Target, an acylphosphatase from Megamonas: MTDVKRYKAILTGRVQGVGLRFFTMENASKLGLTGWVKNMADGTVHLEVQGEDSVITEFVNIIKKGNFIINVETFDAEEIPVIEEEKAFIIRN

Starting design, a 73-residue minibinder: MSEKEQEKVIERIGKLMEKNKGKPGPNADDKRGIYIFFEKLKKEYFKTKDPKKREEIIKKILKLKEIFDKLNQ

Modelled complex:
């Protein structure tokens, strides 16, 4: 039986102003994951992601790989409680 | 791609990005940042005389356009 999990994460590197939030939303939506991603004033990107744990692992690997503009230097994640009734992955401003 | 064609590609992409970088929306900050990165690549292109480096820069600029297009609303 696969379990739904939720994680919060903090990303550092070349992560703001490079399309990471859209890249993240696009990949999460494609994989059926829910949550949100946000630019923080300190230059980091924060996200929460929820879904099947094996699918979240695939998602995290995609984000860590980035593309030629996006460079994720650190990806610090922590499991947090699941949220009921979340339907989408969104960009928070 | 000839140097003349490379310069035309840079000009065309620059006009596209400049026209669209300031449009409001959820991706506005990212579009502005990608435009800034495009400007850095453009400066590198015109500083080098090496055709091989110029070709590498053009490939990066074309990839930037692809990303910008996805962000454009």
């Amino acid at each position: 039986m696969t379990d739904v999990k939720r994680y919060k994460a903090i990303l550092t590197g070349r992560v703001q102003g490079v399309g990471l939030r859209f890249f993240t939303m696009e990949n999460a939506s494609k994989l059926g994951l829910t949550g949100w991603v946000k630019n923080m004033a300190d230059g980091t990107v924060h996200l929460e992601v929820q879904g099947e744990d094996s699918v979240i692992t695939e998602f995290v690997n995609i984000i860590k790989k980035g593309n030629f503009i996006i460079n994720v230097e650190t990806f610090d994640a922590e499991e947090i409680p699941v949220i009921e009734e979340e339907k989408a992955f969104i960009i928070r401003n | 791609m000839s140097e003349k064609e490379q310069e035309k590609v840079i000009e065309r992409i620059g006009k596209l990005m400049e026209k669209n970088k300031g449009k409001p929306g959820p991706n506005a900050d990212d579009k502005r940042g990608i435009y800034i990165f495009f400007e850095k690549l453009k400066k590198e292109y015109f500083k080098t005389k090496d055709p091989k480096k110029r070709e590498e820069i053009i490939k990066k600029i074309l990839k930037l356009k692809e990303i910008f297009d996805k962000l454009n609303q």

The site includes the target's G17-V18-G19 loop, the following helix bearing R21 and F22, a hydrophobic loop patch at F68 and I69, and I91 and N93 near the C-terminus. From the binder's second helix, D30 and I34 meet the glycine-containing loop and F37 reaches target F68. The third helix lays K60, K63, L64 and I67 along the hydrophobic patch, with K70 and L71 against target F22. Every structure and binding outcome here comes from prediction, not measurement. Each round mutates the best design so far, which I'll call the template.

Round 1 applies I34->Q, which is predicted to disfavor binding strongly. In the template, I34 rests against target V18; with glutamine, the binder has no reliable placement on the target. The likely problem is that a polar amide makes a poor partner for valine's methyl groups. I34 stays.

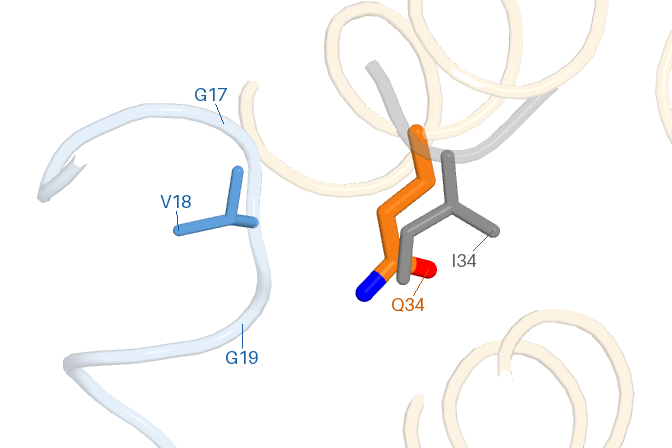
I34->Q beside target G17, V18 and G19, with the old side chain gray, the new one orange and target residues blue. These views use one predicted model apiece and draw its polar contacts as dashes; the text follows the consensus of the predictions, so the two can differ.

Round 2 is I67->K, and its computed effect on binding is strongly negative. I67, in the third helix, lies against target I69, whereas the lysine variant yields no trustworthy complex. Putting a charge against this greasy patch probably costs hydration and returns little, so the template is unchanged.

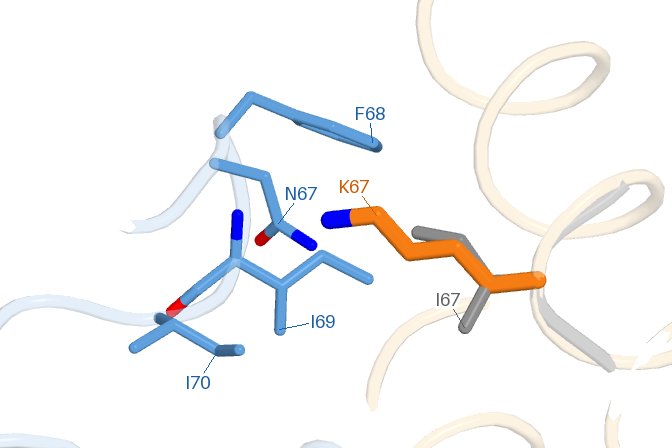
I67->K, laid onto the earlier design's pose, near target N67, F68 and I69.

In round 3, with K70->W engineered into the binder, the target is expected to find it a looser partner. K70 lies on target F22, a contact that lysine's long aliphatic stem can supply. Tryptophan might seem a natural match for that ring, but the variant's binding mode is uncertain. The indole may be too bulky here, and K70 is retained.

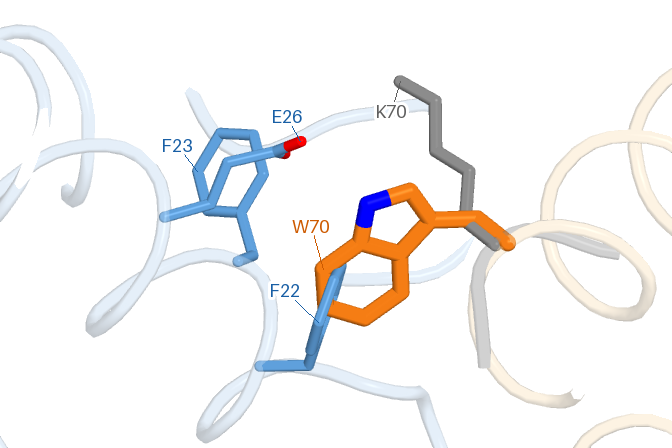
K70->W, superimposed on the earlier design's pose, with target F22, F23 and E26.

Round 4 compares the template with the P26->I variant, and the better predicted binder is the variant. Proline, in the loop before the second helix, only grazes target R21 and N93. Isoleucine settles against target I91 and N93, and a backbone hydrogen bond links it to target R21. Removing the proline ring may let the loop adjust while the new side chain adds packing surface. I26 joins the template.

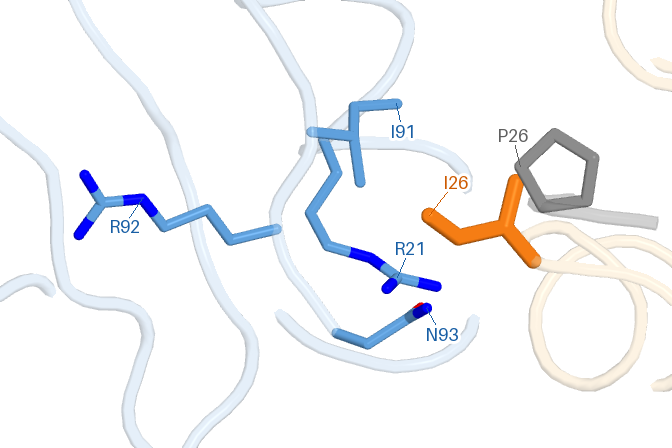
P26->I with target R21, I91, R92 and N93.

In round 5, modelled binding with N27->F improves greatly. The asparagine, next along the same loop, hardly reaches target I91, while phenylalanine contacts both I91 and F22 of the target. A large nonpolar ring spanning two hydrophobic side chains plausibly explains the gain, which comes even though binder D30 loses its hydrogen bond to the target G17 backbone. F27 is carried forward.

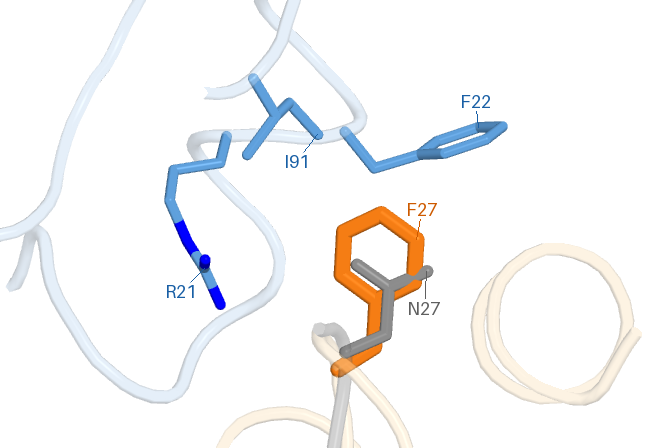
N27->F with target R21, F22 and I91.

Round 6 applies R32->K, which is about binding-neutral in the prediction. Neither residue at this second-helix position keeps a steady contact with the target, and the positive charge is conserved. The template keeps R32.

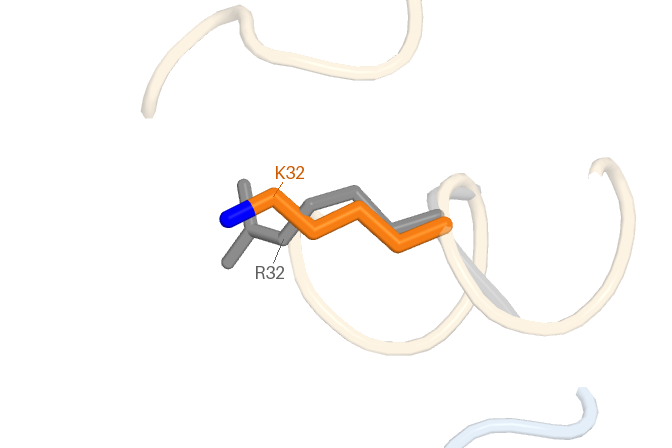
R32->K, with no target residue close enough to draw.

Round 7 is L71->A, and the predicted effect is strongly negative. L71, near the end of the third helix, leans on target F22, but alanine makes no lasting contact. Its methyl group is presumably too short to cover the ring, suggesting that this nearly terminal position does real work. L71 stays.

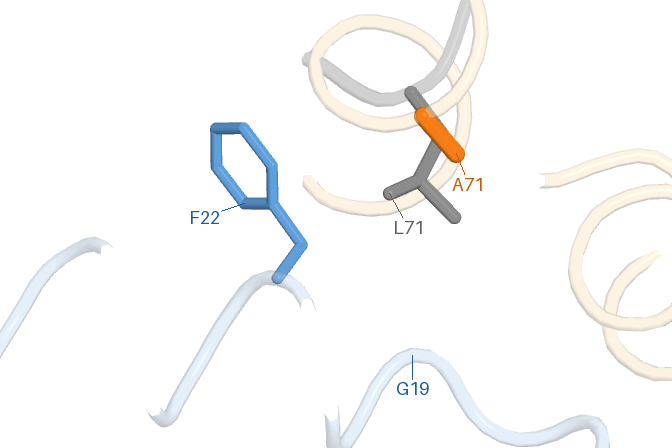
L71->A near target G19 and F22.

Round 8 engineers in D30->N, F37->Q and I67->V together, and the target is expected to find the result a much looser partner. Template D30 sits against target G17 and G19, hydrogen-bonds to the backbone of target V18 and G19, and forms a salt bridge with target R21. Binder F37 covers target F68 and I69, while I67 now only brushes target N67 and I69.

The variant cannot be placed with confidence. Losing the aspartate's charge or the phenyl ring could each be costly, but the three mutations can't be separated here. None is kept.

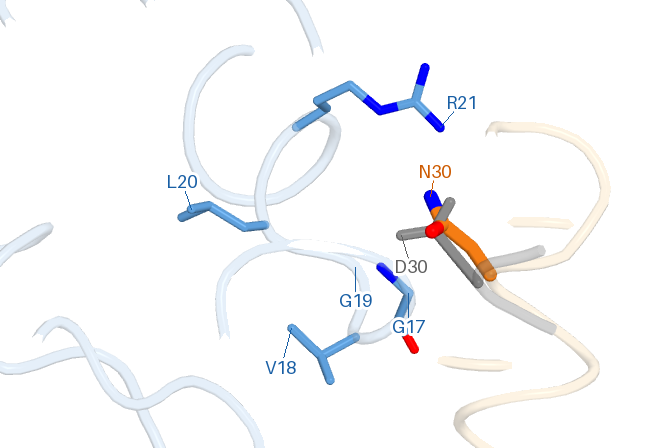
D30->N, laid onto the earlier design's pose, with target G17 through R21.

Round 9 sets the template against a variant with I13->T, F27->N and F37->I, and the better computed binder is the template by a wide margin. Position 13, in the first helix, has no steady target contact either way. N27 merely skims target F22 and I91, and I37 trades firm packing on target F68 and I69 for glancing contact with target R14, V18 and I69.

Binder D30 regains its hydrogen bond to target G17 and binder I67 picks up target F68, but that isn't enough. Round 5 suggests that reversing F27 accounts for part of the loss; the other mutations' shares are unknown.

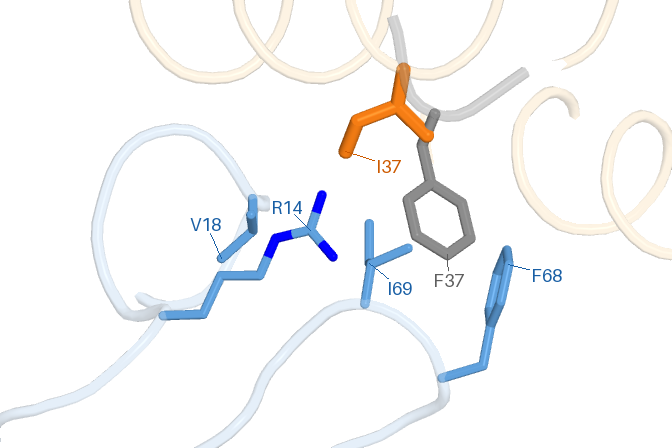
F37->I with target R14, V18, F68 and I69.

In round 10, predicted binding with F27->V worsens sharply. Valine loses target F22 and only just reaches target R21 and I91. Being hydrophobic is apparently insufficient at this loop position, where the side chain also seems to need reach. F27 stays.

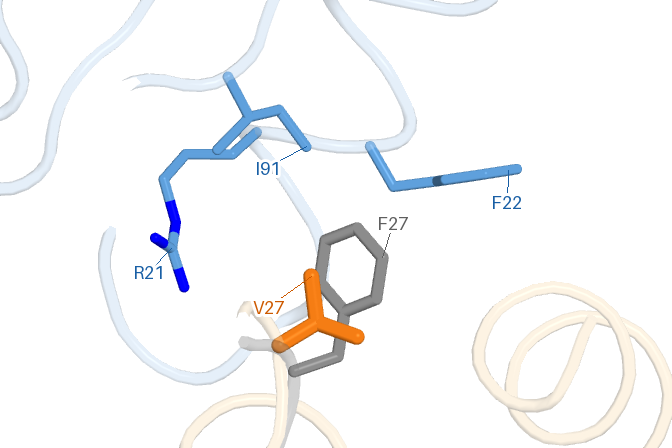
F27->V with target R21, F22 and I91.

Round 11 applies V9->I, which is computed to be roughly binding-neutral. Neither side chain at this first-helix position engages the target steadily, so the extra carbon probably has nothing to add to the interface. V9 remains.

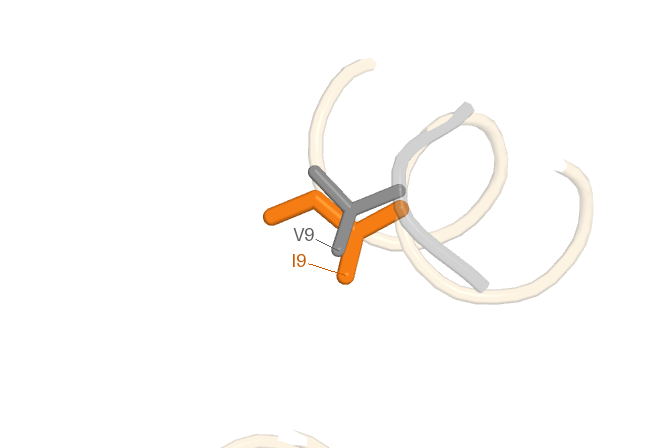
V9->I, with no target residue near enough to show.

Round 12 is D30->E, and its modelled effect is strongly negative. Glutamate keeps the charge, yet no dependable complex emerges. Aspartate engages the target's V18 and G19 backbone and R21 at once, and an additional methylene probably pushes the carboxylate out of that arrangement. Backbone hydrogen bonds leave little room for adjustment. D30 is kept.

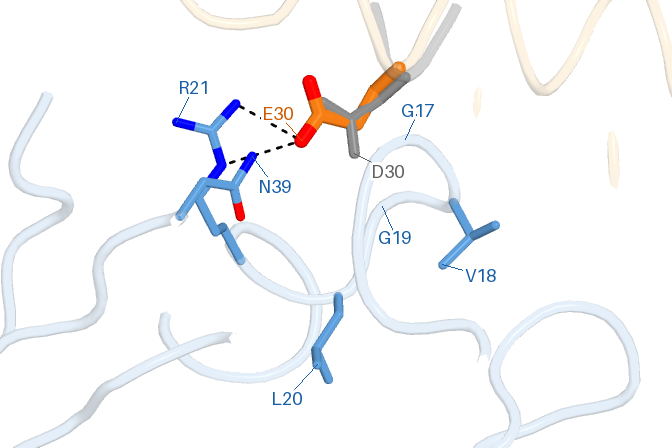
D30->E with target G17 through R21 and N39.

Round 13 introduces F27->Y, F37->Y and L71->F, and the target is predicted to find this a far looser partner. Y27 still contacts target F22 and I91, Y37 still contacts target F68 and I69, and F71 keeps target F22 while adding G19. The contacts therefore don't explain the loss. Buried hydroxyls or crowding are possibilities, but no single mutation can be blamed, and all are dropped.

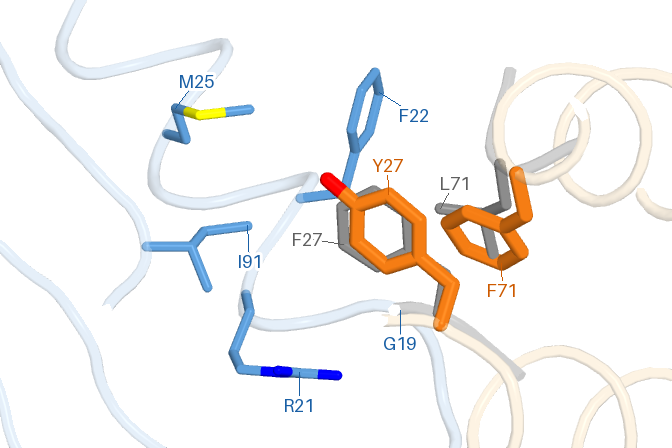
F27->Y and L71->F with target G19, R21, F22, M25 and I91.

Round 14 compares the template with the K59->E variant, and neither is clearly the better predicted binder. This third-helix position has no stable target contact with either charge, which probably explains why a full reversal matters so little. K59 stays.

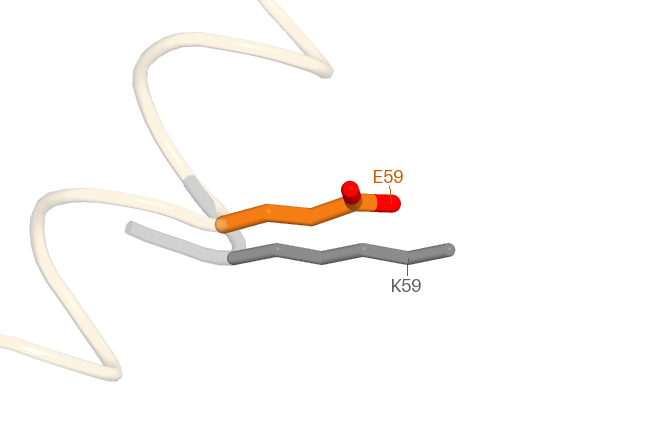
K59->E, with no target residue within drawing distance.

In round 15, computed binding with D30->V worsens greatly. Valine's side chain can offer neither the hydrogen bonds to the target loop nor the salt bridge to target R21, and the variant has no convincing docked arrangement. This spot seems to need polar recognition, so the template stands.

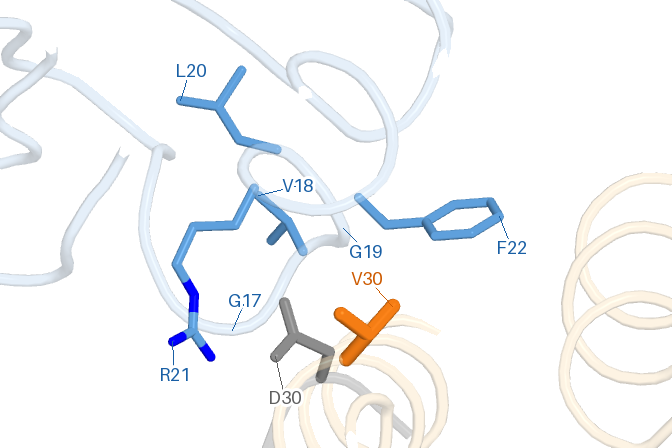
D30->V with target G17 through F22.

Round 16 applies D30->Q, which is predicted to disfavor binding heavily. Glutamine can hydrogen-bond, but it is neutral and longer than aspartate, and again the complex is uncertain. Together with glutamate and valine, this suggests that the target's loop and R21 select for both short length and negative charge. D30 remains.

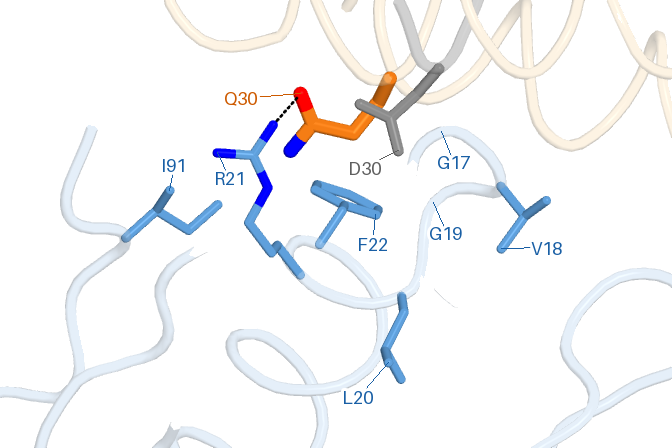
D30->Q with target G17 through F22 and I91.

Round 17 combines R32->K, K63->F and I67->L, and the predicted effect on binding is positive. K32, like the arginine, has no steady target contact. In the third helix, K63 lay on target F68 alone, whereas F63 lies on both N67 and F68 of the target. Position 67 stays lightly engaged, moving from target N67 and I69 to target V18, F22 and I69. Meanwhile binder F37 gives up target F68 and gains target R14.

Better coverage of the patch by an aromatic ring is a plausible explanation, and R32->K was neutral alone, but F63 and L67 are not tested separately. All three enter the template.

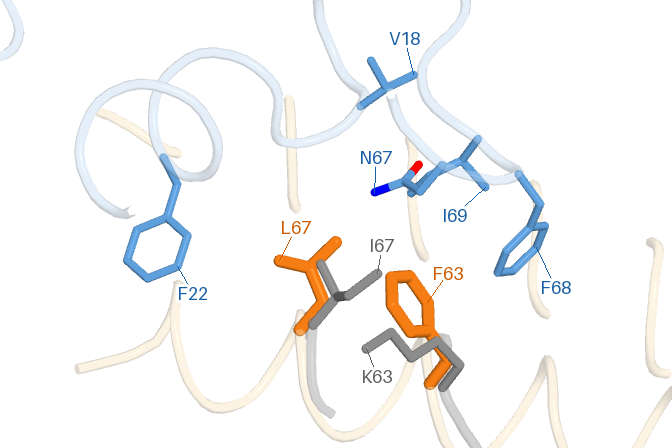
K63->F and I67->L with target V18, F22, N67, F68 and I69.

In round 18, with F27->I built in, the target is expected to find the binder a much looser partner. Like valine, isoleucine loses target F22 and only grazes target R21 and I91. Binder D30 also loses its hydrogen bond to target V18, and added packing by binder I26 on target N93 and binder F37 on target F68 doesn't compensate. A beta-branched side chain seems unable to span the surface the ring covers, so F27 stays.

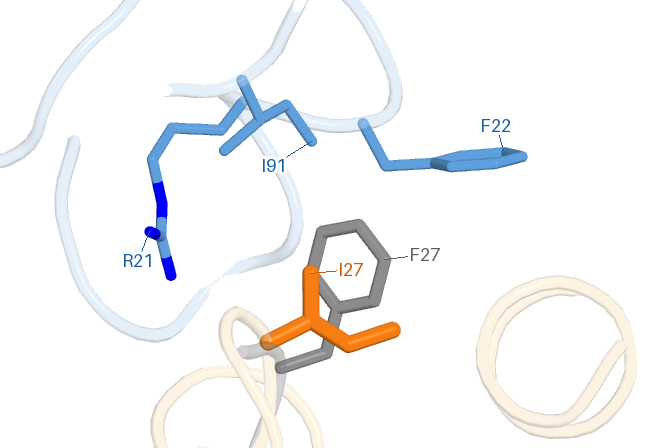
F27->I with target R21, F22 and I91.

Round 19 weighs the template against a variant with F37->Y, K60->Y and K70->V, and the template is by far the better predicted binder. Y37 keeps target I69 but loses R14, and Y60 rests on target F68 as the lysine did. V70 still contacts target F22 but cannot make the salt bridge that K70 forms with target E26 in this template. Either lost contact could matter, though neither is isolated, and the mutations are discarded.

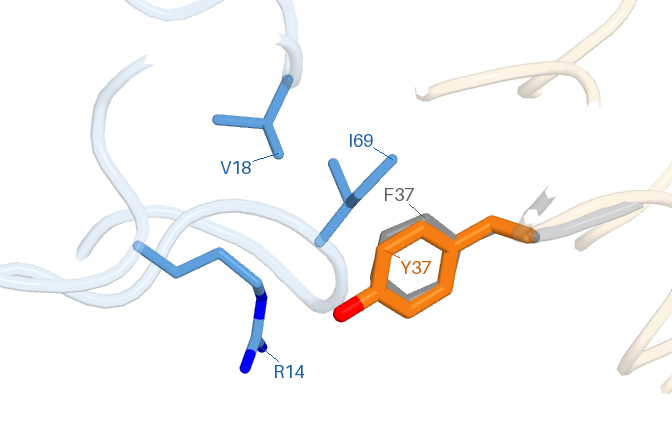
F37->Y with target R14, V18 and I69.

The best design overall is the round 17 template, carrying P26->I, N27->F, R32->K, K63->F and I67->L. It is predicted to bind far better than the start, and its interface is modelled with confidence.

Final sequence: MSEKEQEKVIERIGKLMEKNKGKPGIFADDKKGIYIFFEKLKKEYFKTKDPKKREEIIKKILFLKELFDKLNQ

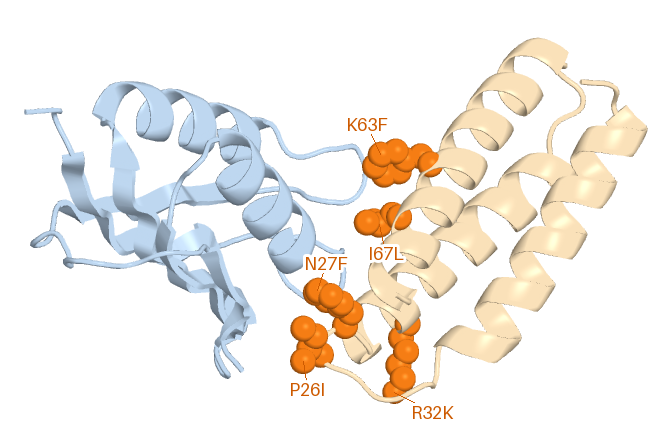
The whole final complex, with the target pale blue, the binder pale orange and side chains that differ from the start as orange spheres.

The predictions favor a precise polar anchor surrounded by hydrophobic packing. The anchor is aspartate at binder position 30, meeting the target's V18 and G19 backbone and R21. In the binder loop they favor phenylalanine at 27, spanning target F22 and I91, and isoleucine over proline at 26. Target F22 is also served by leucine at binder position 71 and lysine at 70, the latter pairing with target E26. Around the target's F68 and I69 patch, the favored design places F37, L41, K60, F63 and L64, with L67 nearby, although support for F37, F63 and L67 comes only from combined mutations.

The predictions argue against replacing binder D30, even with glutamate, and against small or beta-branched residues at 27, glutamine for the nonpolar I34, lysine at 67, tryptophan at 70 and trimming L71 to alanine. Combinations that introduce tyrosines also fare poorly, for reasons that remain unresolved. The mutations tried alone at binder positions 9, 32 and 59, which have no steady target contact, leave predicted binding about where it was.